# Tuning a nanobody against an IclR-type helix-turn-helix protein

A lysine on one of the target's helices marked this site, its positive charge met by acidic side chains from the starting nanobody. The target was an HTH iclR-type domain-containing protein from Bacillota, of which the sequence here may be a single domain.

Target: MKLTPAKLRYLLTIAALEKTGDGIRCIDIAVQLGVSRASACRMLSAFAGEGILSQEPDRTVRLTEAGRRMAQGYEDRFGQLYPFFHETLELSPYDARECAMALCASLSQGSMTALCESLDMKAGLPGC

Starting nanobody: QVQLQESGGGSVQAGGSLRLSCVASGSISNFFSMDWYRQAPGKQRELVAGITFLEIILYGDFVKGRFTISRDNAKNTVYLQMDSLKPEDTAVYYCAAEPFPGRSRRAPYWGHGTQVTVSS

The predicted pose of the binder on its target:
């Protein structure tokens, strides 16, 4: 299933917050993304319904194994695209991040694989 | 390949402040995160603070609002402002650059560390 750019931002924010080892609540996500607590709760509930998150008894969430693999896949895509936009095309860090995020959300796996192989052959960027 | 150099460590009395700096030899905006870790003798290295490529800031539980991470991408420098220091904060502090995960994912790049000593 492809994610919208908005859903992708949620997924990657959840993955980043897991680095602390603390349980993740709707308010933690809302603060990070600058959205309402209600919007964050709706998105976390949708992710839980899709098997991306598991809900804990204390109203926190954690990535499932499938959710973690998904997040890692998108993080890999971003890492392959961002240097191209920032270094090769010389876009600002802000613009390079926005371009890489948009493509991460939109590209099929097949298209991403083809792009990654092309970038590896031309520029020596981080590989697939 | 990036090289990281920490500075700003030293000795301070409890309640004091220090500001650590980490200068990178290349662009810090190309990493998944830039982090500060610490390691006291006989203990495992632990996350103090991190700032991710999405500009999400993380702190270890023990920080409790006393430390602030920031970065200056133009100078390829990450800072750790440490206030209200306690003897328990005594450790070697390391800067780390974490690459994006994947098949070509490399281990984090580490600096040499800077000693912070807090006396009571």
């Amino acid at each position: 299933m492809k994610l919208t750019p908005a859903k992708l931002r949620y997924l990657l924010t959840i993955a980043a917050l897991e680095k602390t080892g603390d349980g993740i609540r709707c308010i933690d996500i809302a603060v990070q993304l600058g959205v309402s607590r209600a919007s964050a709760c709706r998105m976390l509930s949708a992710f839980a319904g899709e098997g991306i998150l598991s809900q804990e008894p204390d109203r926190t969430v954690r990535l499932t194994e499938a959710g973690r693999r998904m997040a890692q896949g998108y993080e890999d895509r971003f890492g392959q695209l961002y240097p191209f936009f920032h270094e090769t095309l010389e876009l600002s860090p802000y613009d390079a991040r926005e371009c890489a995020m948009a493509l991460c959300a939109s590209l099929s796996q097949g298209s991403m694989t083809a792009l990654c192989e092309s970038l590896d052959m031309k520029a020596g960027l981080p590989g697939c | 390949q990036v090289q990281l150099q920490e500075s700003g460590g030293g000795s301070v009395q409890a309640g004091g402040s220090l500001r650590l700096s980490c200068v990178a030899s290349g662009s810090i905006s190309n990493f998944f995160s830039m982090d500060w870790y610490r390691q006291a003798p006989g203990k495992q290295r632990e996350l103090v603070a991190g700032i991710t490529f999405l500009e999400i800031i993380l702190y270890g539980d023990f920080v409790k609002g006393r430390f602030t991470i920031s970065r200056d991408n133009a100078k390829n420098t990450v800072y750790l402002q440490m206030d209200s220091l306690k003897p328990e904060d005594t450790a070697v502090y390391y800067c780390a650059a974490e690459p994006f995960p994947g098949r070509s994912r490399r281990a984090p790049y580490w600096g040499h560390g800077t000693q912070v000593t807090v006396s009571s």

All structures, and all judgments of whether a mutation helped, hurt or made no difference, were computed rather than measured. Residues are numbered sequentially along each chain, not by an antibody scheme.

The lysine, K19, formed salt bridges with the nanobody's D35 and E98. Nearby, CDR2 lay across the target's L12, T13 and A16, while CDR3 reached its F78 and G79. Each variant was built on, and compared with, the best design so far, called the template.

## I56->L

Under I56->L, predicted binding was essentially unchanged. In CDR2, isoleucine had packed against the target's T13, A16 and Q32. Leucine, equally large but differently branched, kept T13 and Q32 and let go of A16, while framework D61 gained contact with the target's D22. Either hydrophobic shape seemed acceptable, and the template kept I56.

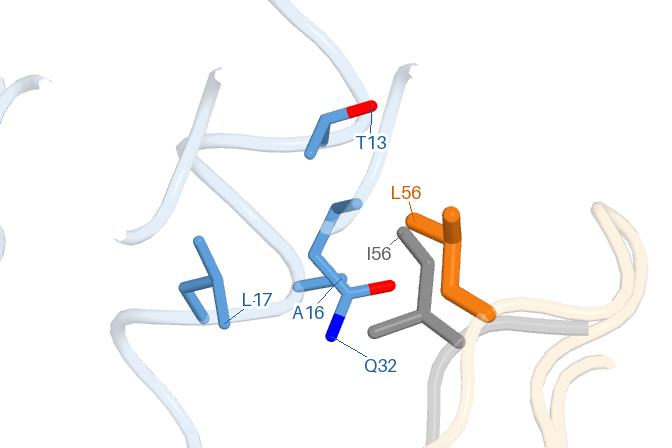
I56->L beside the target's T13, A16, L17 and Q32, with the old side chain gray, the new one orange and target residues blue. Here and below, any dashes link polar atoms that lie close in one sampled model; the discussion ignores those that don't recur across predictions.

## F53->Y

The F53->Y variant was predicted to bind more tightly than the template. Both rings packed against the target's F78, so the contacts did not explain the gain. Tyrosine preserves aromatic packing while adding a hydroxyl, which may suit the polar surroundings of this CDR2 position. Y53 was carried forward.

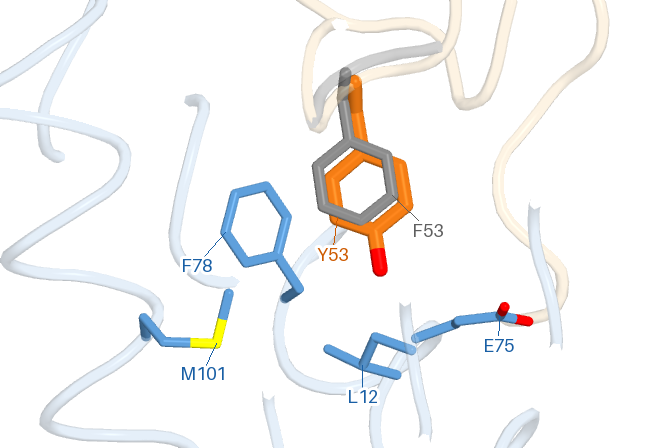
F53->Y with the target's L12, E75, F78 and M101.

## S33->I

For S33->I, the computed verdict was a severely impaired binder. The CDR1 serine had only grazed the target's K19 in this template, and with isoleucine no reliable complex emerged. A branched, nonpolar group may have crowded the charged cluster around the lysine. S33 stayed.

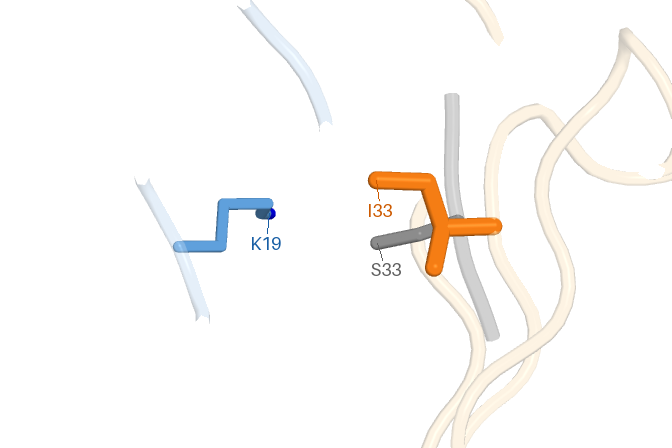
S33->I next to the target's K19.

## Y53->N and E55->A

Given Y53->N and E55->A, the variant was expected to fall far short of the template. Y53 had packed on the target's F78, and E55 had formed a salt bridge with its R97. With both ring and charge gone from CDR2, the nanobody could not be placed with confidence. Either loss could have been responsible, and neither mutation was kept.

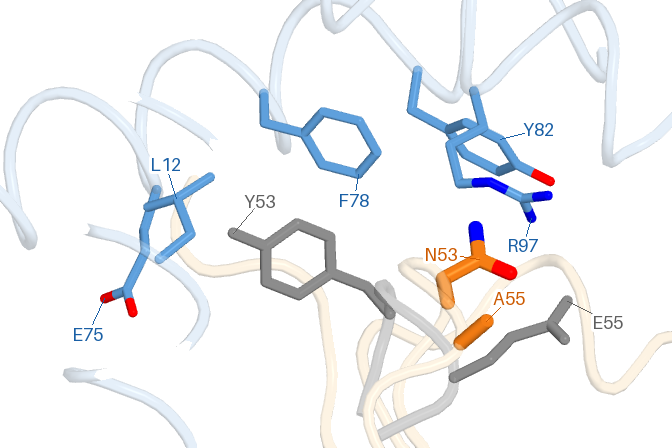
Y53->N and E55->A with the target's L12, E75, F78, Y82 and R97.

## S29->L and S33->A

Under S29->L and S33->A, predicted binding was worse. In CDR1, leucine rested on the target's Y82 as serine had, and alanine still brushed K19. Framework L47, however, lost its packing on K19. These small shifts offered no clear explanation, although both mutations removed a hydroxyl near polar target groups. The template stood.

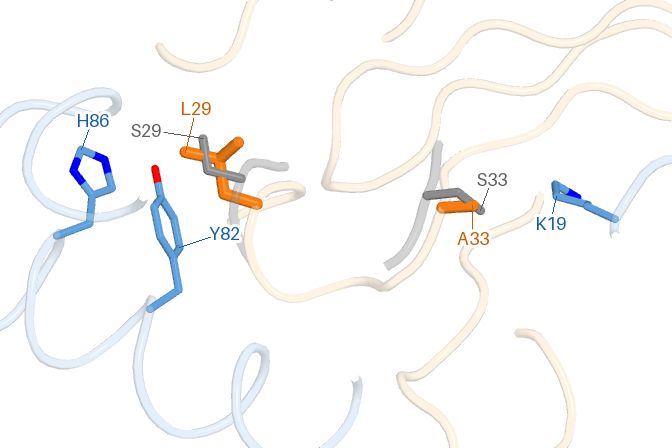
S29->L and S33->A near the target's K19, Y82 and H86.

## S33->W and R103->A

The variant with S33->W and R103->A was expected to bind far less tightly, and its pose was uncertain. Tryptophan put a large ring where serine had sat beside the target's K19. Alanine removed the CDR3 arginine that had hydrogen-bonded to the backbone of the target's G79. Crowding at position 33 would fit the isoleucine result, but the effects could not be separated. Both were discarded.

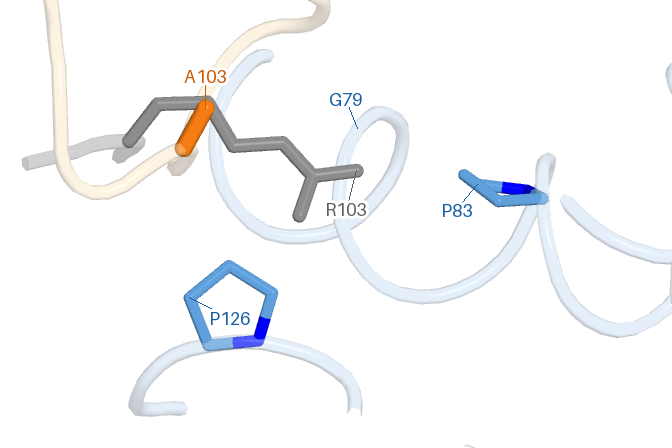
R103->A with the target's G79, P83 and P126, the variant laid onto the earlier design's pose.

## T52->N and F100->Y

For T52->N with F100->Y, the prediction was an improved binder. In CDR3, tyrosine kept phenylalanine's packing on the target's F78 and G79 and extended it to Y82. In CDR2, asparagine made only glancing contact with the target's A16, where threonine had packed, while I56 regained contact there. Wider coverage of the aromatic patch was a plausible cause, though neither mutation was tested alone. Both entered the template.

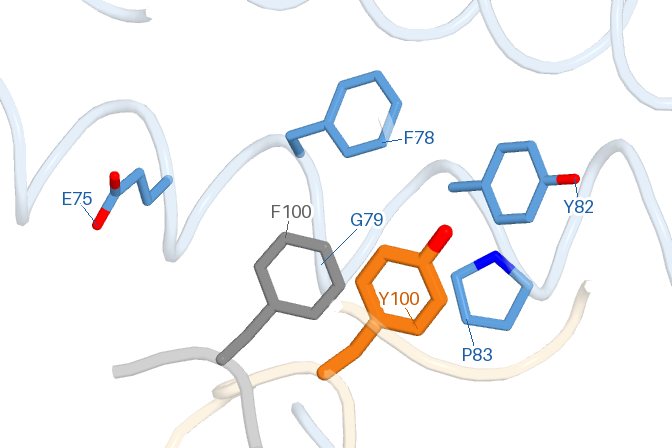
F100->Y with the target's E75, F78, G79, Y82 and P83.

## F32->G and E55->R

Given F32->G and E55->R, the variant was expected to trail the template. Glycine gave up the CDR1 ring's packing on the target's E75. Arginine still touched the target's R97, but replaced a salt bridge with neighboring positive charges. The hydrogen bond from S33 to K19 and the packing of Y100 on G79 also vanished. New contacts, including a hydrogen bond from Y53 to the target's E75, apparently did not compensate, and the template was retained.

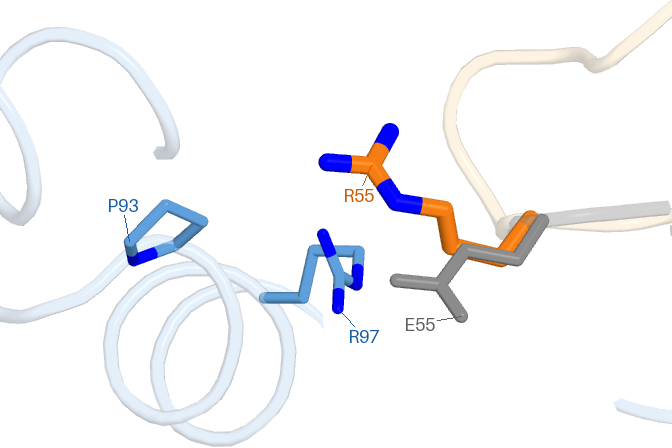
E55->R facing the target's P93 and R97.

## S29->D and I56->L

Under S29->D and I56->L, predicted binding was better. Serine had hydrogen-bonded to the target's H86, whereas D29 made a backbone hydrogen bond with Y82 and packed on P93. L56 again held the target's T13 and Q32 without A16, and L58 lost contact with T20. Since I56->L alone had been neutral, D29 was the likelier contributor, although that test had used an earlier template. Both were carried forward.

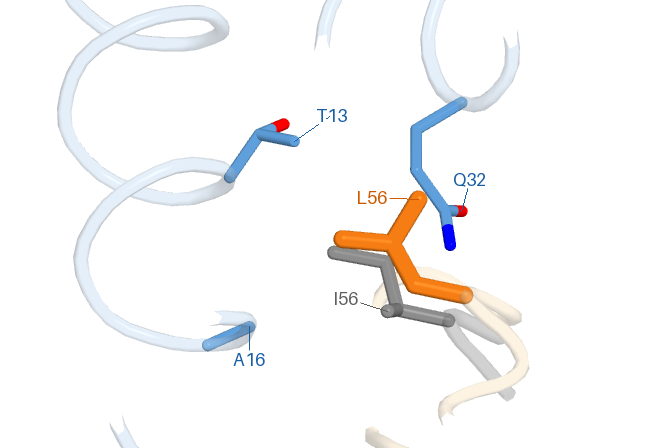
I56->L with the target's T13, A16 and Q32.

## S33->R and Y53->F

The variant with S33->R and Y53->F was predicted to bind much less tightly. Serine had been hydrogen-bonding to the target's K19. Arginine instead pressed a positive charge against it, and the salt bridge from D35 disappeared. F53 kept the target's F78 and added L12, but undid an earlier favorable mutation. Both may have cost something, with the disturbed lysine site the more visible problem. Neither was adopted.

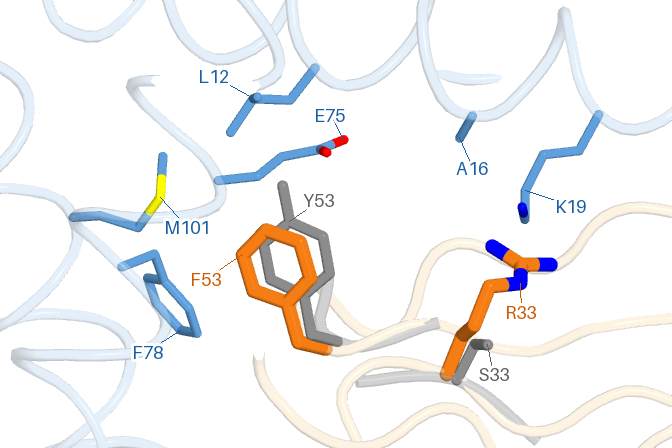
Y53->F and S33->R with the target's L12, A16, K19, E75, F78 and M101.

## L58->T and R105->L

For L58->T with R105->L, the computed verdict was a greatly weakened binder. L58 in CDR2 had spanned the target's A16, L17 and K19, and the shorter threonine reached only L17. R105 in CDR3 had formed salt bridges with the target's E75 and D76, where leucine found no lasting contact. Hydrophobic coverage and charge pairing were lost together, so either could have mattered. The template stayed.

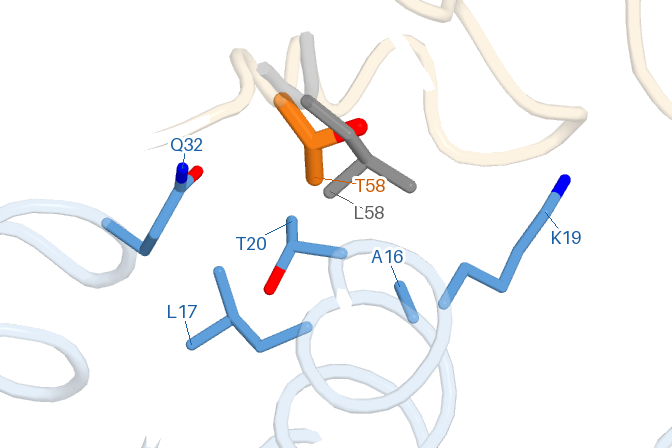
L58->T beside the target's A16, L17, K19, T20 and Q32.

## N30->G and L56->D

Given N30->G and L56->D, the variant was expected to fall well below the template. Glycine lost CDR1's light touch on the target's H86 and E87, while neighboring D29 left Y82 and P93 and approached the like-charged E87. D56 gained a salt bridge with the target's R9 and kept Q32, but gave up T13. The new ion pair seemingly could not offset the lost packing and the rearranged loop. Both mutations were dropped.

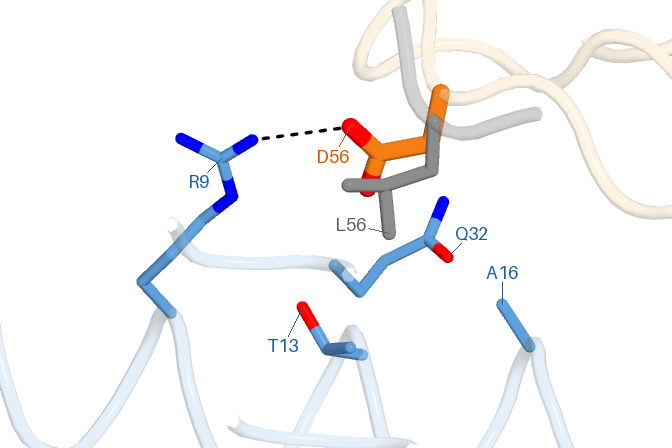
L56->D with the target's R9, T13, A16 and Q32.

## F32->Y and R103->T

Under F32->Y and R103->T, predicted binding was far worse. Tyrosine did not maintain phenylalanine's packing on the target's E75. In this template, R103 had formed a salt bridge with the target's D120, a backbone hydrogen bond with G127, and packing against G127 and C128. The short, neutral threonine kept none of these. Although Y100 gained the target's P83, D29 lost its contacts and R105 lost D76, suggesting a broader loosening. The template was unchanged.

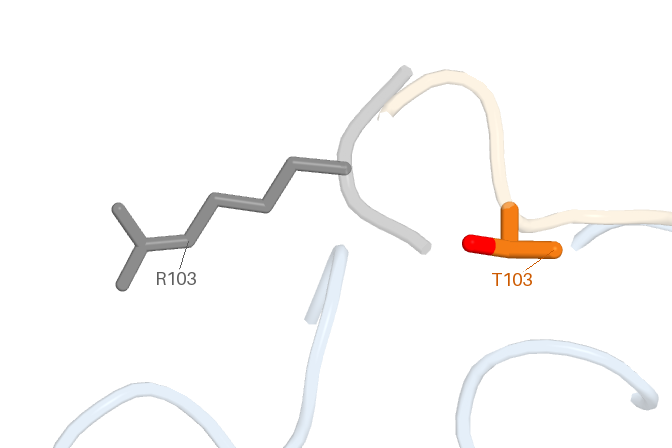
R103->T, with the old binder laid onto the new pose and no target residue close enough to be drawn.

## L56->H and G102->S

The variant with L56->H and G102->S was expected to bind less tightly. Histidine retained packing on the target's T13 and Q32 and even added a hydrogen bond to T13. Serine lost the CDR3 glycine's faint contact with the target's Q80 and G127, and framework R71 came near the like-charged R97. The contacts left the decline largely unexplained, though burying a polar ring or restricting a flexible loop can be costly. Neither mutation was retained.

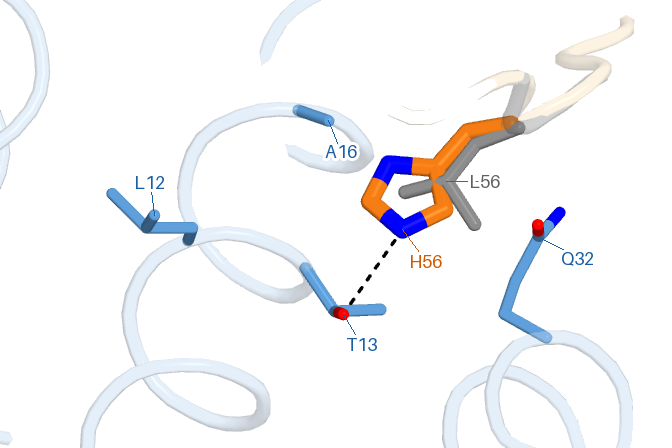
L56->H with the target's L12, T13, A16 and Q32.

## E55->D and L58->R

For E55->D with L58->R, the prediction was a much poorer binder. The shorter aspartate kept the salt bridge to the target's R97 but no longer packed against it. Arginine abandoned the target's A16, L17 and K19 for T20, as might be expected of a cation placed on a hydrophobic patch beside a lysine. D29 lost its contacts, and S33 lost its hydrogen bond to K19. The template kept E55 and L58.

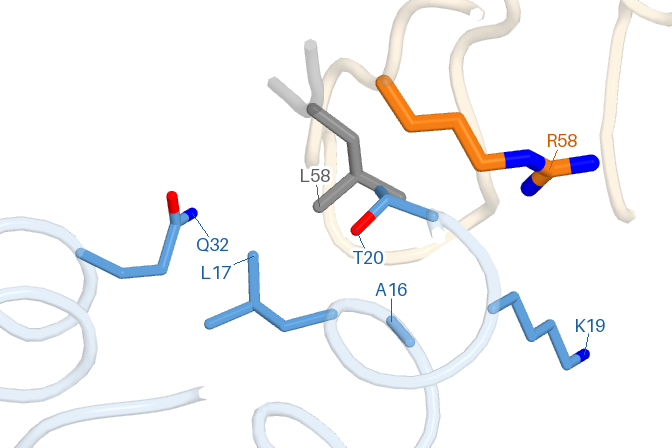
L58->R with the target's A16, L17, K19, T20 and Q32.

## D35->A

Given D35->A, the variant was expected to fall far behind the template. Alanine removed CDR1's salt bridge to the target's K19, and the links from S33 and E98 to that lysine went with it, as did D61's backbone hydrogen bond to the target's D22. New contacts by F32 and Y53 did not make up the difference. This lone mutation suggested that D35 organized the whole lysine site, and the aspartate stayed.

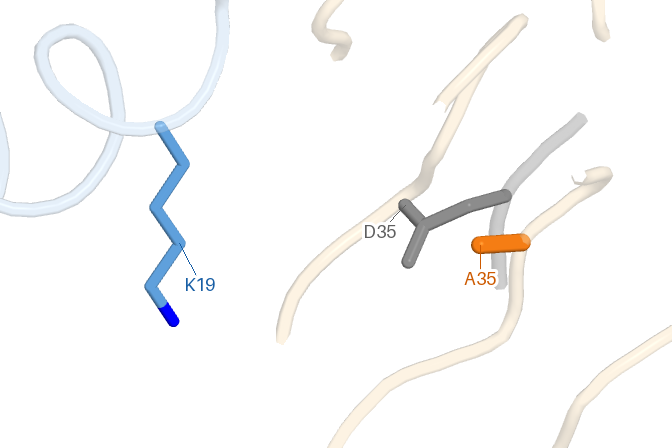
D35->A opposite the target's K19.

## L54->F

Under L54->F, predicted binding was worse. The CDR2 leucine had packed on the target's L12, whereas phenylalanine only skimmed L12 and R97. The larger, flatter side chain apparently fitted this spot less well, despite being hydrophobic too. L54 remained.

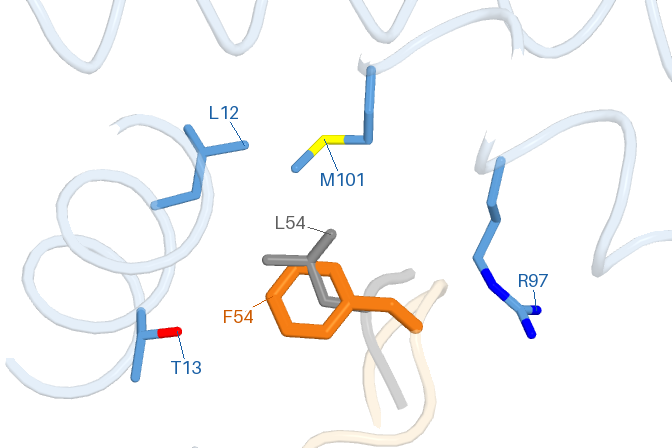
L54->F among the target's L12, T13, R97 and M101.

## Y53->H and L58->R

The variant with Y53->H and L58->R was predicted to bind far less tightly, and no dependable pose was found. Histidine offered a smaller, more polar ring where Y53 had met the target's F78. Arginine again displaced the leucine covering the target's A16, L17 and K19. Both variants carrying R58 fared badly, which cast suspicion on it without isolating it. Neither mutation was kept.

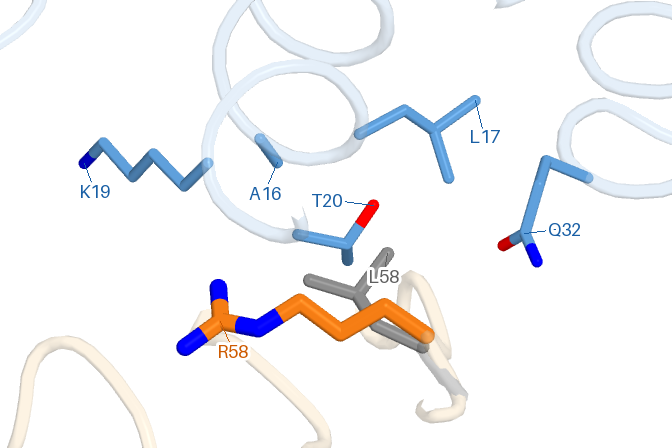
L58->R near the target's A16, L17, K19, T20 and Q32.

## The resulting design

The best design carried S29->D, T52->N, F53->Y, I56->L and F100->Y. It was predicted to bind far better than the starting nanobody, with a confidently modelled interface.

Final nanobody: QVQLQESGGGSVQAGGSLRLSCVASGSIDNFFSMDWYRQAPGKQRELVAGINYLELILYGDFVKGRFTISRDNAKNTVYLQMDSLKPEDTAVYYCAAEPYPGRSRRAPYWGHGTQVTVSS

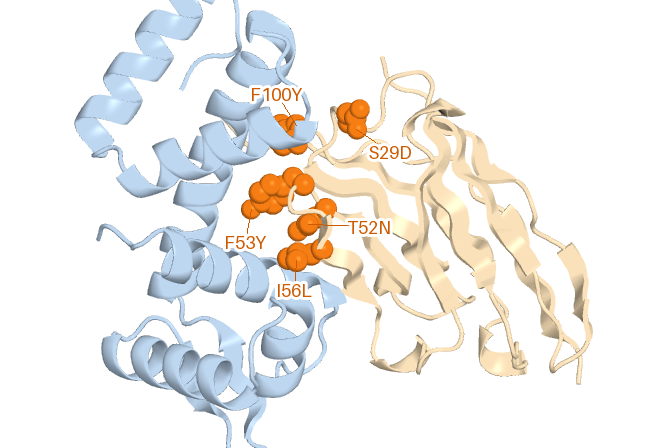
The whole final complex, with the target pale blue, the binder pale orange and side chains that differ from the start as orange spheres.

## What this target wants

The predictions favored surrounding the target's K19 with acidic D35 and E98 and a small, polar S33. Removing the charge at 35 was very costly, and every replacement at 33 came in a poorer variant, especially the bulky or positive ones.

They also favored tyrosines at binder positions 53 and 100 against the patch around the target's F78, and aliphatic side chains along CDR2: leucine at 54 for L12, leucine or isoleucine at 56 for T13 and Q32, and leucine at 58 for A16 and L17. Around the edges, the preferred design paired E55 with the target's R97, R103 with D120, and R105 with E75 and D76, while F32 rested on E75 and D29 on P93. Many of these preferences came from paired mutations and are correspondingly less certain.

The changes to avoid, on these predictions, are positive charge beside the target's K19 or R97, polar or charged replacements at binder positions 56 and 58, a phenylalanine at 54, and giving up established packing for an extra salt bridge or hydrogen bond.